Mutational analysis of a minibinder against a Nocardioides hydrolase

The target was a predicted hydrolase of the alpha/beta-hydrolase fold from Nocardioides, possibly a single domain of that protein.

Target sequence: MPAGRVSELRDRFPTGPEHGRALLLPGRAFGPSKPLLGAVEDVLLARGWAVRQVRWEVPDGLDGLRATAWVTEQTRMAATGWSDRPLLVGKSLGTRAASFARKERLDAIWLTPLLRDRRVVRAIRRSRARQLLVGGTADGLAWDGAVARSLGAEVLELPDADHGLAVRGDRQRTSAYRDRLREAVDAWLV

Starting binder sequence: SLTLKEVQKLFQEAVKIAKKYRETGTLTEEEKSIIERAKNYLEEVNGIPNPTLEDIKEYAESF

All structures, and all judgments of whether a mutation strengthened, weakened or maintained binding, were computed rather than measured.

For F63L, the predicted result was poorer binding than the starting design. The binder's C-terminal Phe63 had rested against target Leu141 and His163 and formed a backbone hydrogen bond with Leu93. With the smaller leucine there, the binder could not be placed reliably on the target. The aromatic ring may have helped seat the chain end in this background, and the starting design was kept.

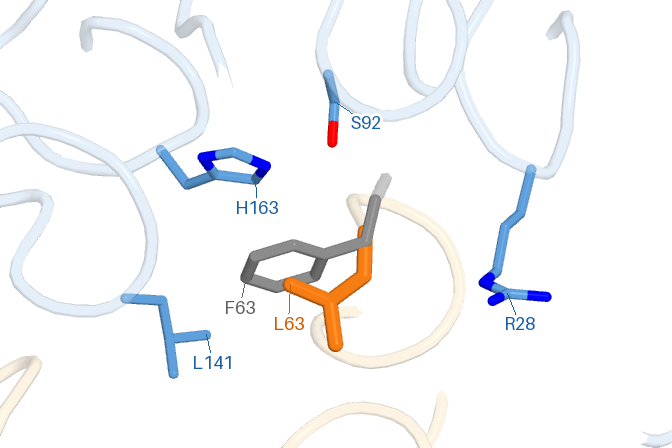
F63L near target Arg28, Ser92, Leu141 and His163, with the old side chain in gray, the new one in orange and target residues in blue. Throughout, dashed lines are the polar contacts of just the one model drawn; only those that persist from model to model count as bonds in the text.

The K5D variant was expected to bind more strongly than the starting design. Lys5, in the binder's first helix, had made no consistent contact. Asp5 only grazed target Gly64, while neighboring binder Leu4 gained a contact with target Arg116. These small changes explained little, although exchanging a positive charge for a negative one plausibly suited a surface bearing arginine. This variant became the current lead.

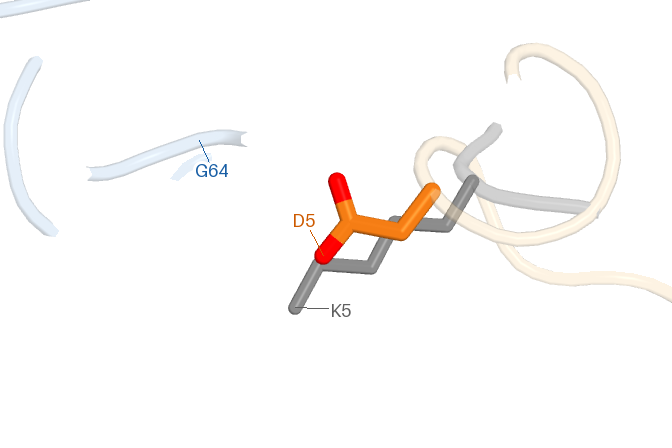
K5D near target Gly64.

Q12E amounted to a large downgrade in predicted binding. Gln12, farther along the first helix, had lain against target Arg28. Glutamate is similar in size and could in principle pair with arginine, but the variant yielded no dependable model of the complex. The cause could not be read from contacts, and the mutation was set aside.

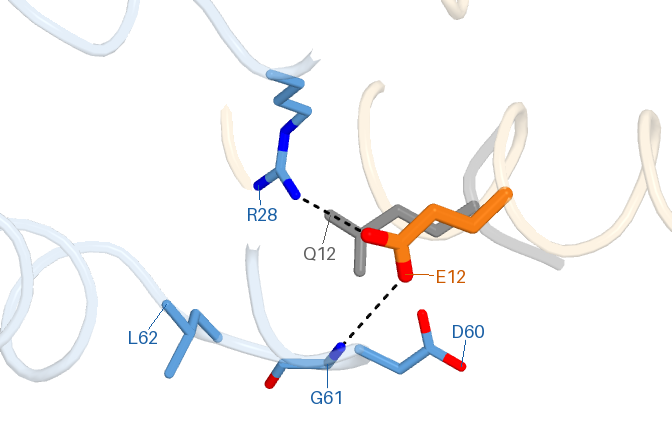
Q12E with target Arg28, Asp60, Gly61 and Leu62.

With L4Y and Q12E together, modelled binding suffered relative to the current lead. Binder Leu4 had touched target Leu114, Arg116 and Leu141; Tyr4 retained the two leucines and hydrogen-bonded to Ser92. Glu12 formed a salt bridge with target Arg28 but also sat close to the like-charged Asp60. Binder Asp5 gained a salt bridge with target Arg96 and a hydrogen bond to the Gly64 backbone, and binder Gln8 met Arg28.

Against these gains, binder Lys16 left target Asp60, and backbone hydrogen bonds from binder Gly47 to Arg168 and from binder Glu61 to Arg28 disappeared. Those losses and the charge repulsion may have outweighed the new contacts. The pair was not retained.

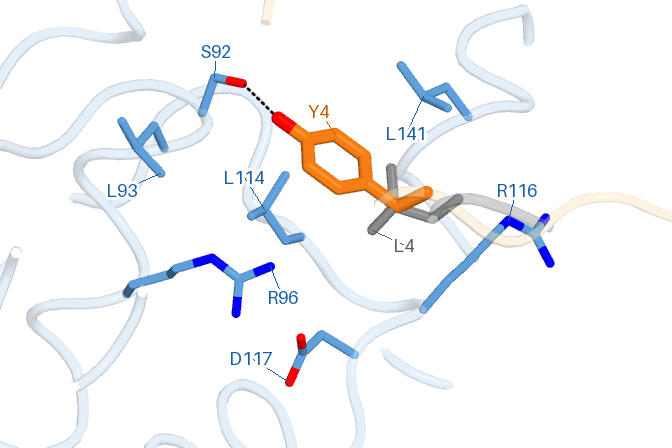
L4Y among target Ser92, Arg96, Leu114, Arg116 and Leu141.

Next to the current lead, the E61G variant was predicted to bind the target better. Glu61, in the binder's third helix, had made backbone-to-backbone hydrogen bonds with target Arg28 and Ala29 and had also leaned on Ala29. Glycine kept both bonds without a side chain. Elsewhere, binder Gln12 gained a hydrogen bond to Arg28, while the links from binder Leu4 to Arg116 and binder Gly47 to Arg168 were lost. The position appeared to work through its main chain, which glycine may have allowed to settle more easily against the target loop. E61G was carried forward.

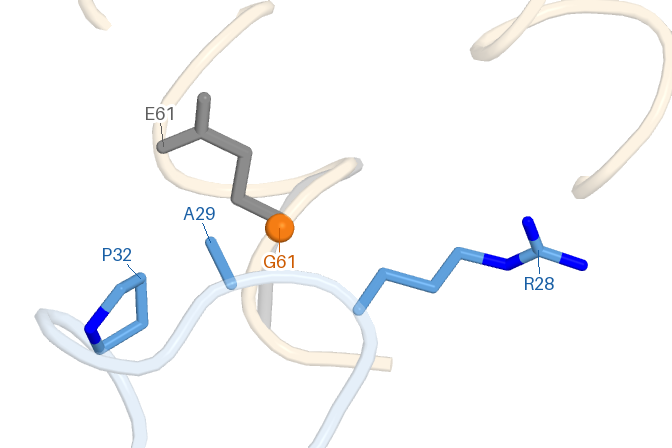
E61G beside target Arg28, Ala29 and Pro32.

Once L4Y and F63L were made together, the computed interaction with the target was greatly strengthened. Tyr4 covered target Leu114 and Leu141, as Leu4 had. Leu63 gave up the phenylalanine's contacts with Leu141 and His163 and lay against Arg28 instead, while its backbone kept the bond to Leu93 and added one to Ser92. Binder Ser62 lost its backbone bonds to Ser92 and His163. In the first helix, Asp5 gained a salt bridge with target Arg96, and Gln8 contacted and hydrogen-bonded to Arg28.

A larger residue at position 4 may have complemented a smaller one at position 63, since both positions had bordered Leu141. Neither mutation could be credited separately, however, and F63L alone had been unfavorable in the starting background. The double mutant became the current lead.

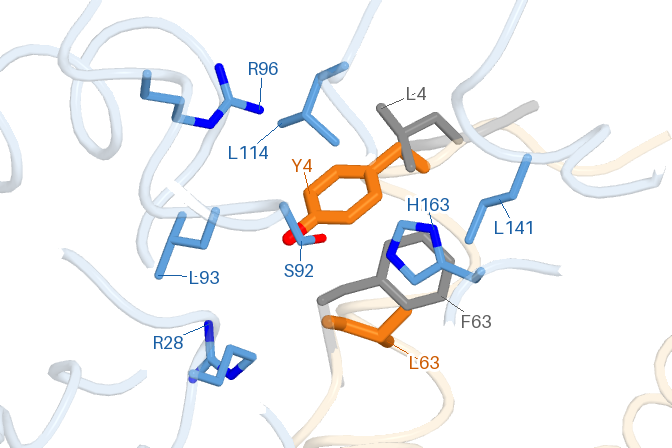
L4Y and F63L with target Arg28, Ser92, Leu93, Arg96, Leu114, Leu141 and His163.

For S62Q, the predicted result was essentially unchanged binding. Ser62, near the binder's C-terminus, had hydrogen-bonded through its backbone to target Lys91. Glutamine maintained that bond and reached Pro32. Binder Asp5 gained a bond to the target Gly64 backbone, while binder Asn46 lost one to Arg168. The site apparently tolerated a longer, flexible polar side chain without benefiting from it, and Ser62 stayed.

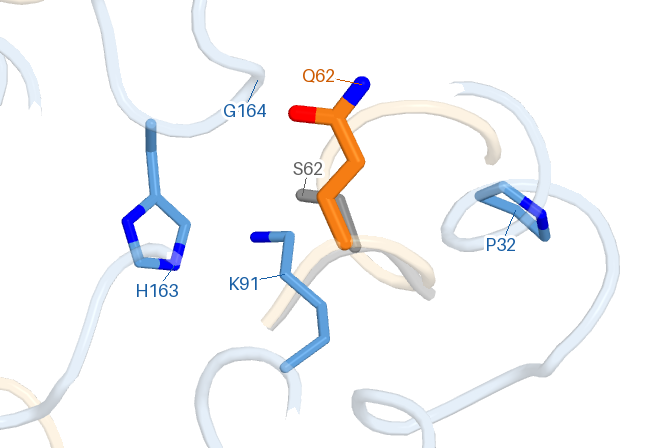
S62Q near target Pro32, Lys91, His163 and Gly164.

The variant combining Y4W and N46H was expected to bind more weakly than the current lead. Trp4 retained target Leu114 and Leu141 and extended to Ala142 and His163. His46, in the binder's second helix, made the same backbone bond to target Arg168 as asparagine. However, the salt bridge from binder Asp5 to Arg96 and the hydrogen bond from binder Gln8 to Arg28 were both lost. The larger indole may have displaced the first helix, though an effect of His46 could not be excluded. Both mutations were dropped.

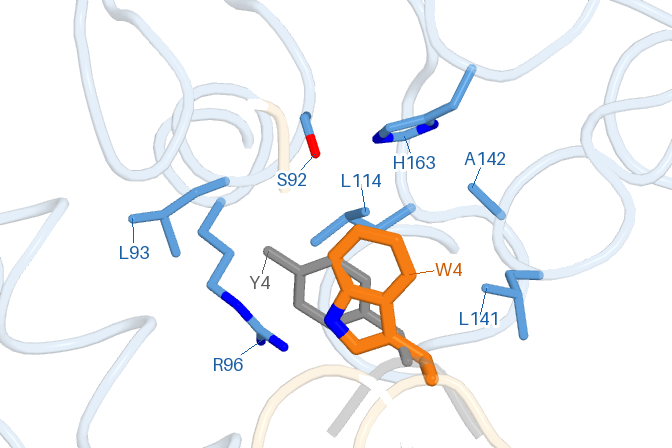
Y4W among target Arg96, Leu114, Leu141, Ala142 and His163.

S62Y amounted to a severe downgrade in predicted binding. Like glutamine, tyrosine preserved the serine's backbone bond to target Lys91 and added contact with Pro32. The only contact lost was between binder Ile48 and target Arg168, which hardly explained so large a decline. One inference was that a rigid aromatic ring fitted poorly where a flexible chain could adapt. Serine was retained.

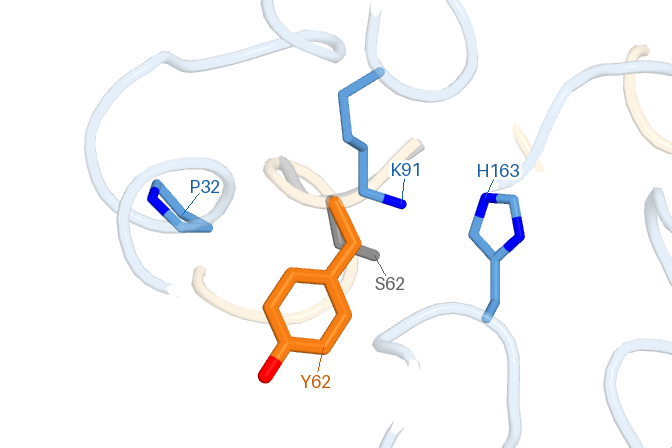
S62Y near target Pro32, Lys91 and His163.

With I48K, modelled binding was about the same as in the current lead. Ile48, in a binder loop, had rested on target Arg168, whereas lysine found no stable partner, as might be expected of a positive charge near arginine. Binder Leu63 also lost contact with target Arg28. The loop contact therefore seemed to contribute little, and the mutation was not adopted.

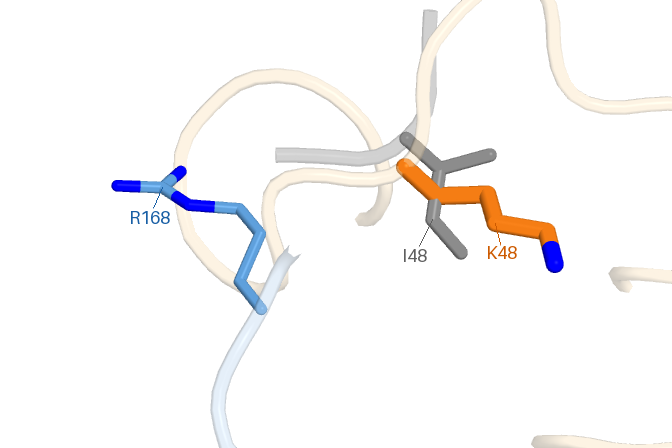
I48K near target Arg168.

Next to the current lead, the variant carrying L2M, Q8A and Q12E was predicted to bind better. Met2, like Leu2, only brushed target Leu141. Ala8 stayed against Arg28 but lacked the glutamine's hydrogen bond to it. Residue 12, which as glutamine had by then been hydrogen-bonded to target Asp60, now formed a salt bridge with Arg28 and a hydrogen bond to the target Gly61 backbone, while remaining close to the like-charged Asp60. Binder Asp5 also gained a bond to the target Gly64 backbone.

Shortening residue 8 may have freed Arg28 to accommodate Glu12, which had fared poorly in both earlier variants containing Gln8. Other positions had changed too, so this remained an inference. All three mutations entered the current lead.

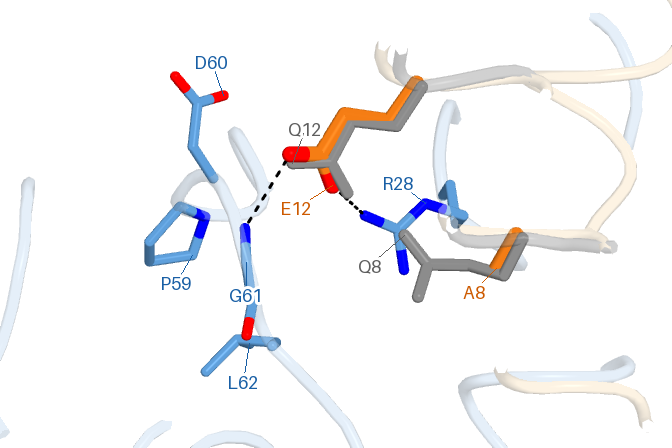
Q8A and Q12E with target Arg28, Pro59, Asp60, Gly61 and Leu62.

Once Y21L was made, the computed interaction remained about as strong as in the current lead. Neither tyrosine nor leucine at this position in the binder's first helix made lasting contact with the target, consistent with a site outside the interface. Tyr21 was kept.

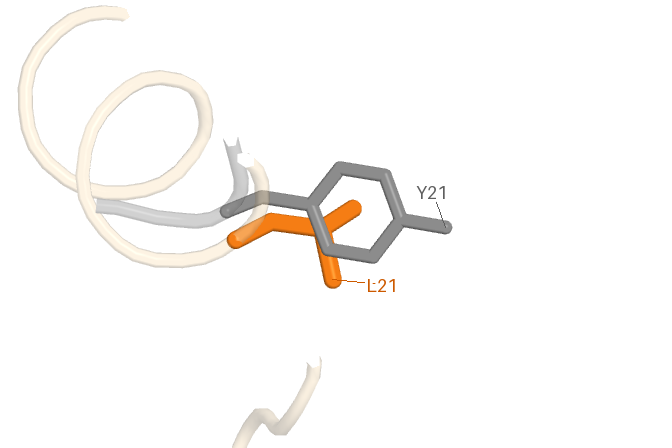
Y21L, with no target residue close enough to be drawn.

For V7M with G61M, the predicted result was much poorer binding. Binder Met7 touched target Leu141 as valine had. Met61 pressed against target Ala29 and kept the backbone bond to it, but lost the glycine's bond to Arg28. Binder Ala8 also parted from Arg28. A long side chain at position 61 may have hindered the main chain's approach, in keeping with the advantage of glycine over glutamate, but Met7 could have shared responsibility. Neither mutation was retained.

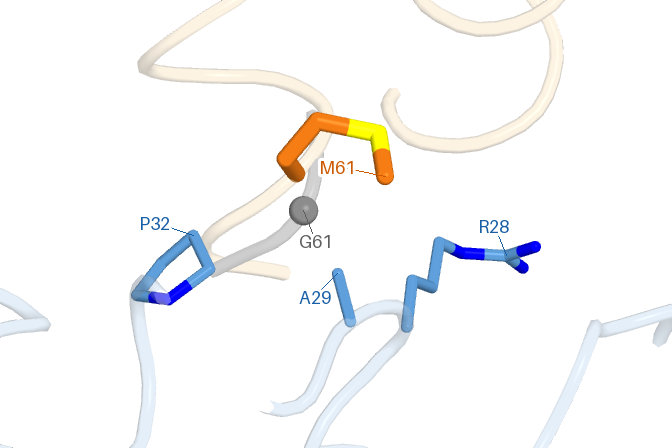
G61M beside target Arg28, Ala29 and Pro32.

The E12A variant was expected to bind on par with the current lead. Alanine removed the salt bridge with target Arg28, the bond to the target Gly61 backbone and the contact with Asp60, leaving only a slight touch on Arg28. Binder Ala8 lost its Arg28 contact as well. Relief of the repulsion from Asp60 may have offset these losses, which suggested that Glu12 had little net value by itself. The current lead was unchanged.

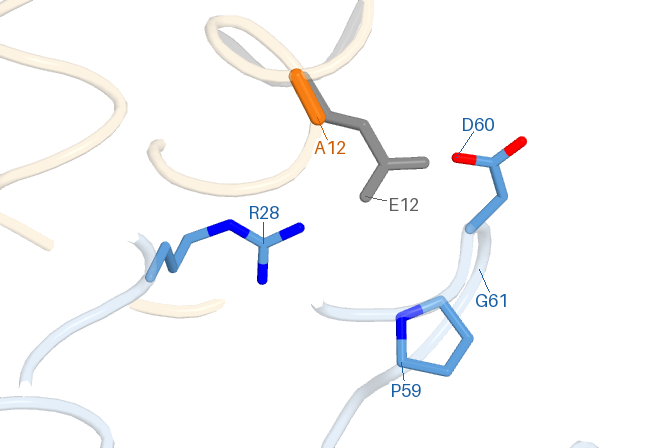
E12A with target Arg28, Pro59, Asp60 and Gly61.

E12N amounted to a neutral mutation for predicted binding. Asn12 replaced the glutamate's interactions with a hydrogen bond to target Asp60, and binder Ala8 again lost contact with Arg28. An uncharged amide apparently served as well as an acid between these oppositely charged target residues. Glu12 was kept.

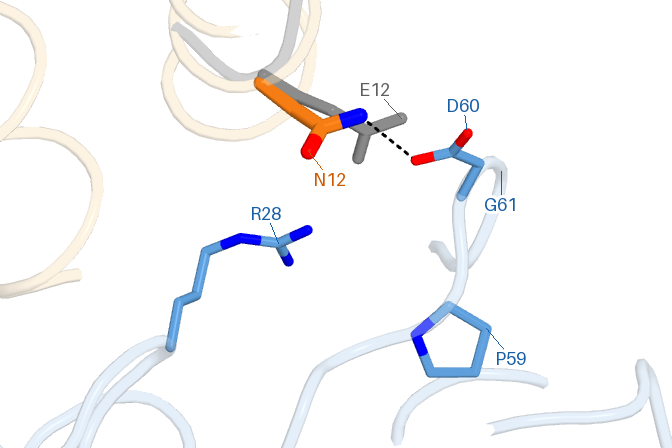
E12N with target Arg28, Pro59, Asp60 and Gly61.

The best design overall carried L2M, L4Y, K5D, Q8A, Q12E, E61G and F63L. It was predicted to bind far better than the starting design, and its interface was modelled with confidence.

Final binder sequence: SMTYDEVAKLFEEAVKIAKKYRETGTLTEEEKSIIERAKNYLEEVNGIPNPTLEDIKEYAGSL

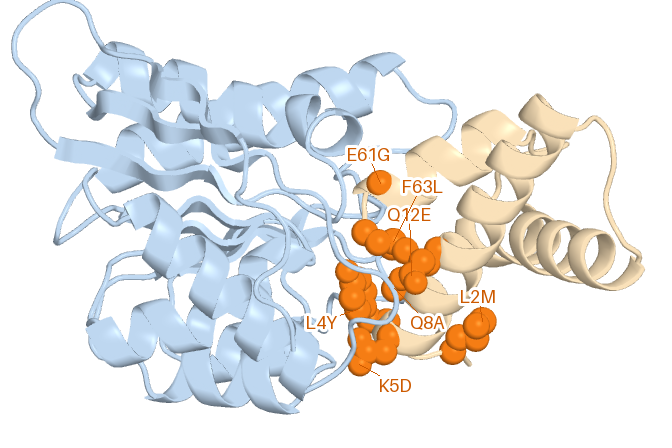
The final complex, with the target in pale blue, the binder in pale orange and side chains that differ from the start as orange spheres.

Overall, the predictions favored an interface carried by the binder's first helix and C-terminal residues. In the first helix, they favored Tyr4 and Val7 against the hydrophobic patch of target Leu114 and Leu141, an acid at position 5 facing Arg96, and a small Ala8 beside Arg28. Position 12 accepted glutamate, alanine or asparagine in that setting. Binder Lys16 paired with target Asp60, though its importance was untested, and positions 21 and 48 tolerated the substitutions tried.

At the C-terminus, the predictions favored main-chain hydrogen bonds to target Arg28, Ala29, Lys91, Ser92 and Leu93, supplied by glycine at position 61, serine or glutamine at 62, and leucine at 63 accompanied by Tyr4. They argued against tyrosine at 62, and against Leu63 or Glu12 introduced alone into the early designs. Long side chains at 61 also appeared best avoided, as did tryptophan at 4 and methionine at 7, although those two were tested only alongside other mutations.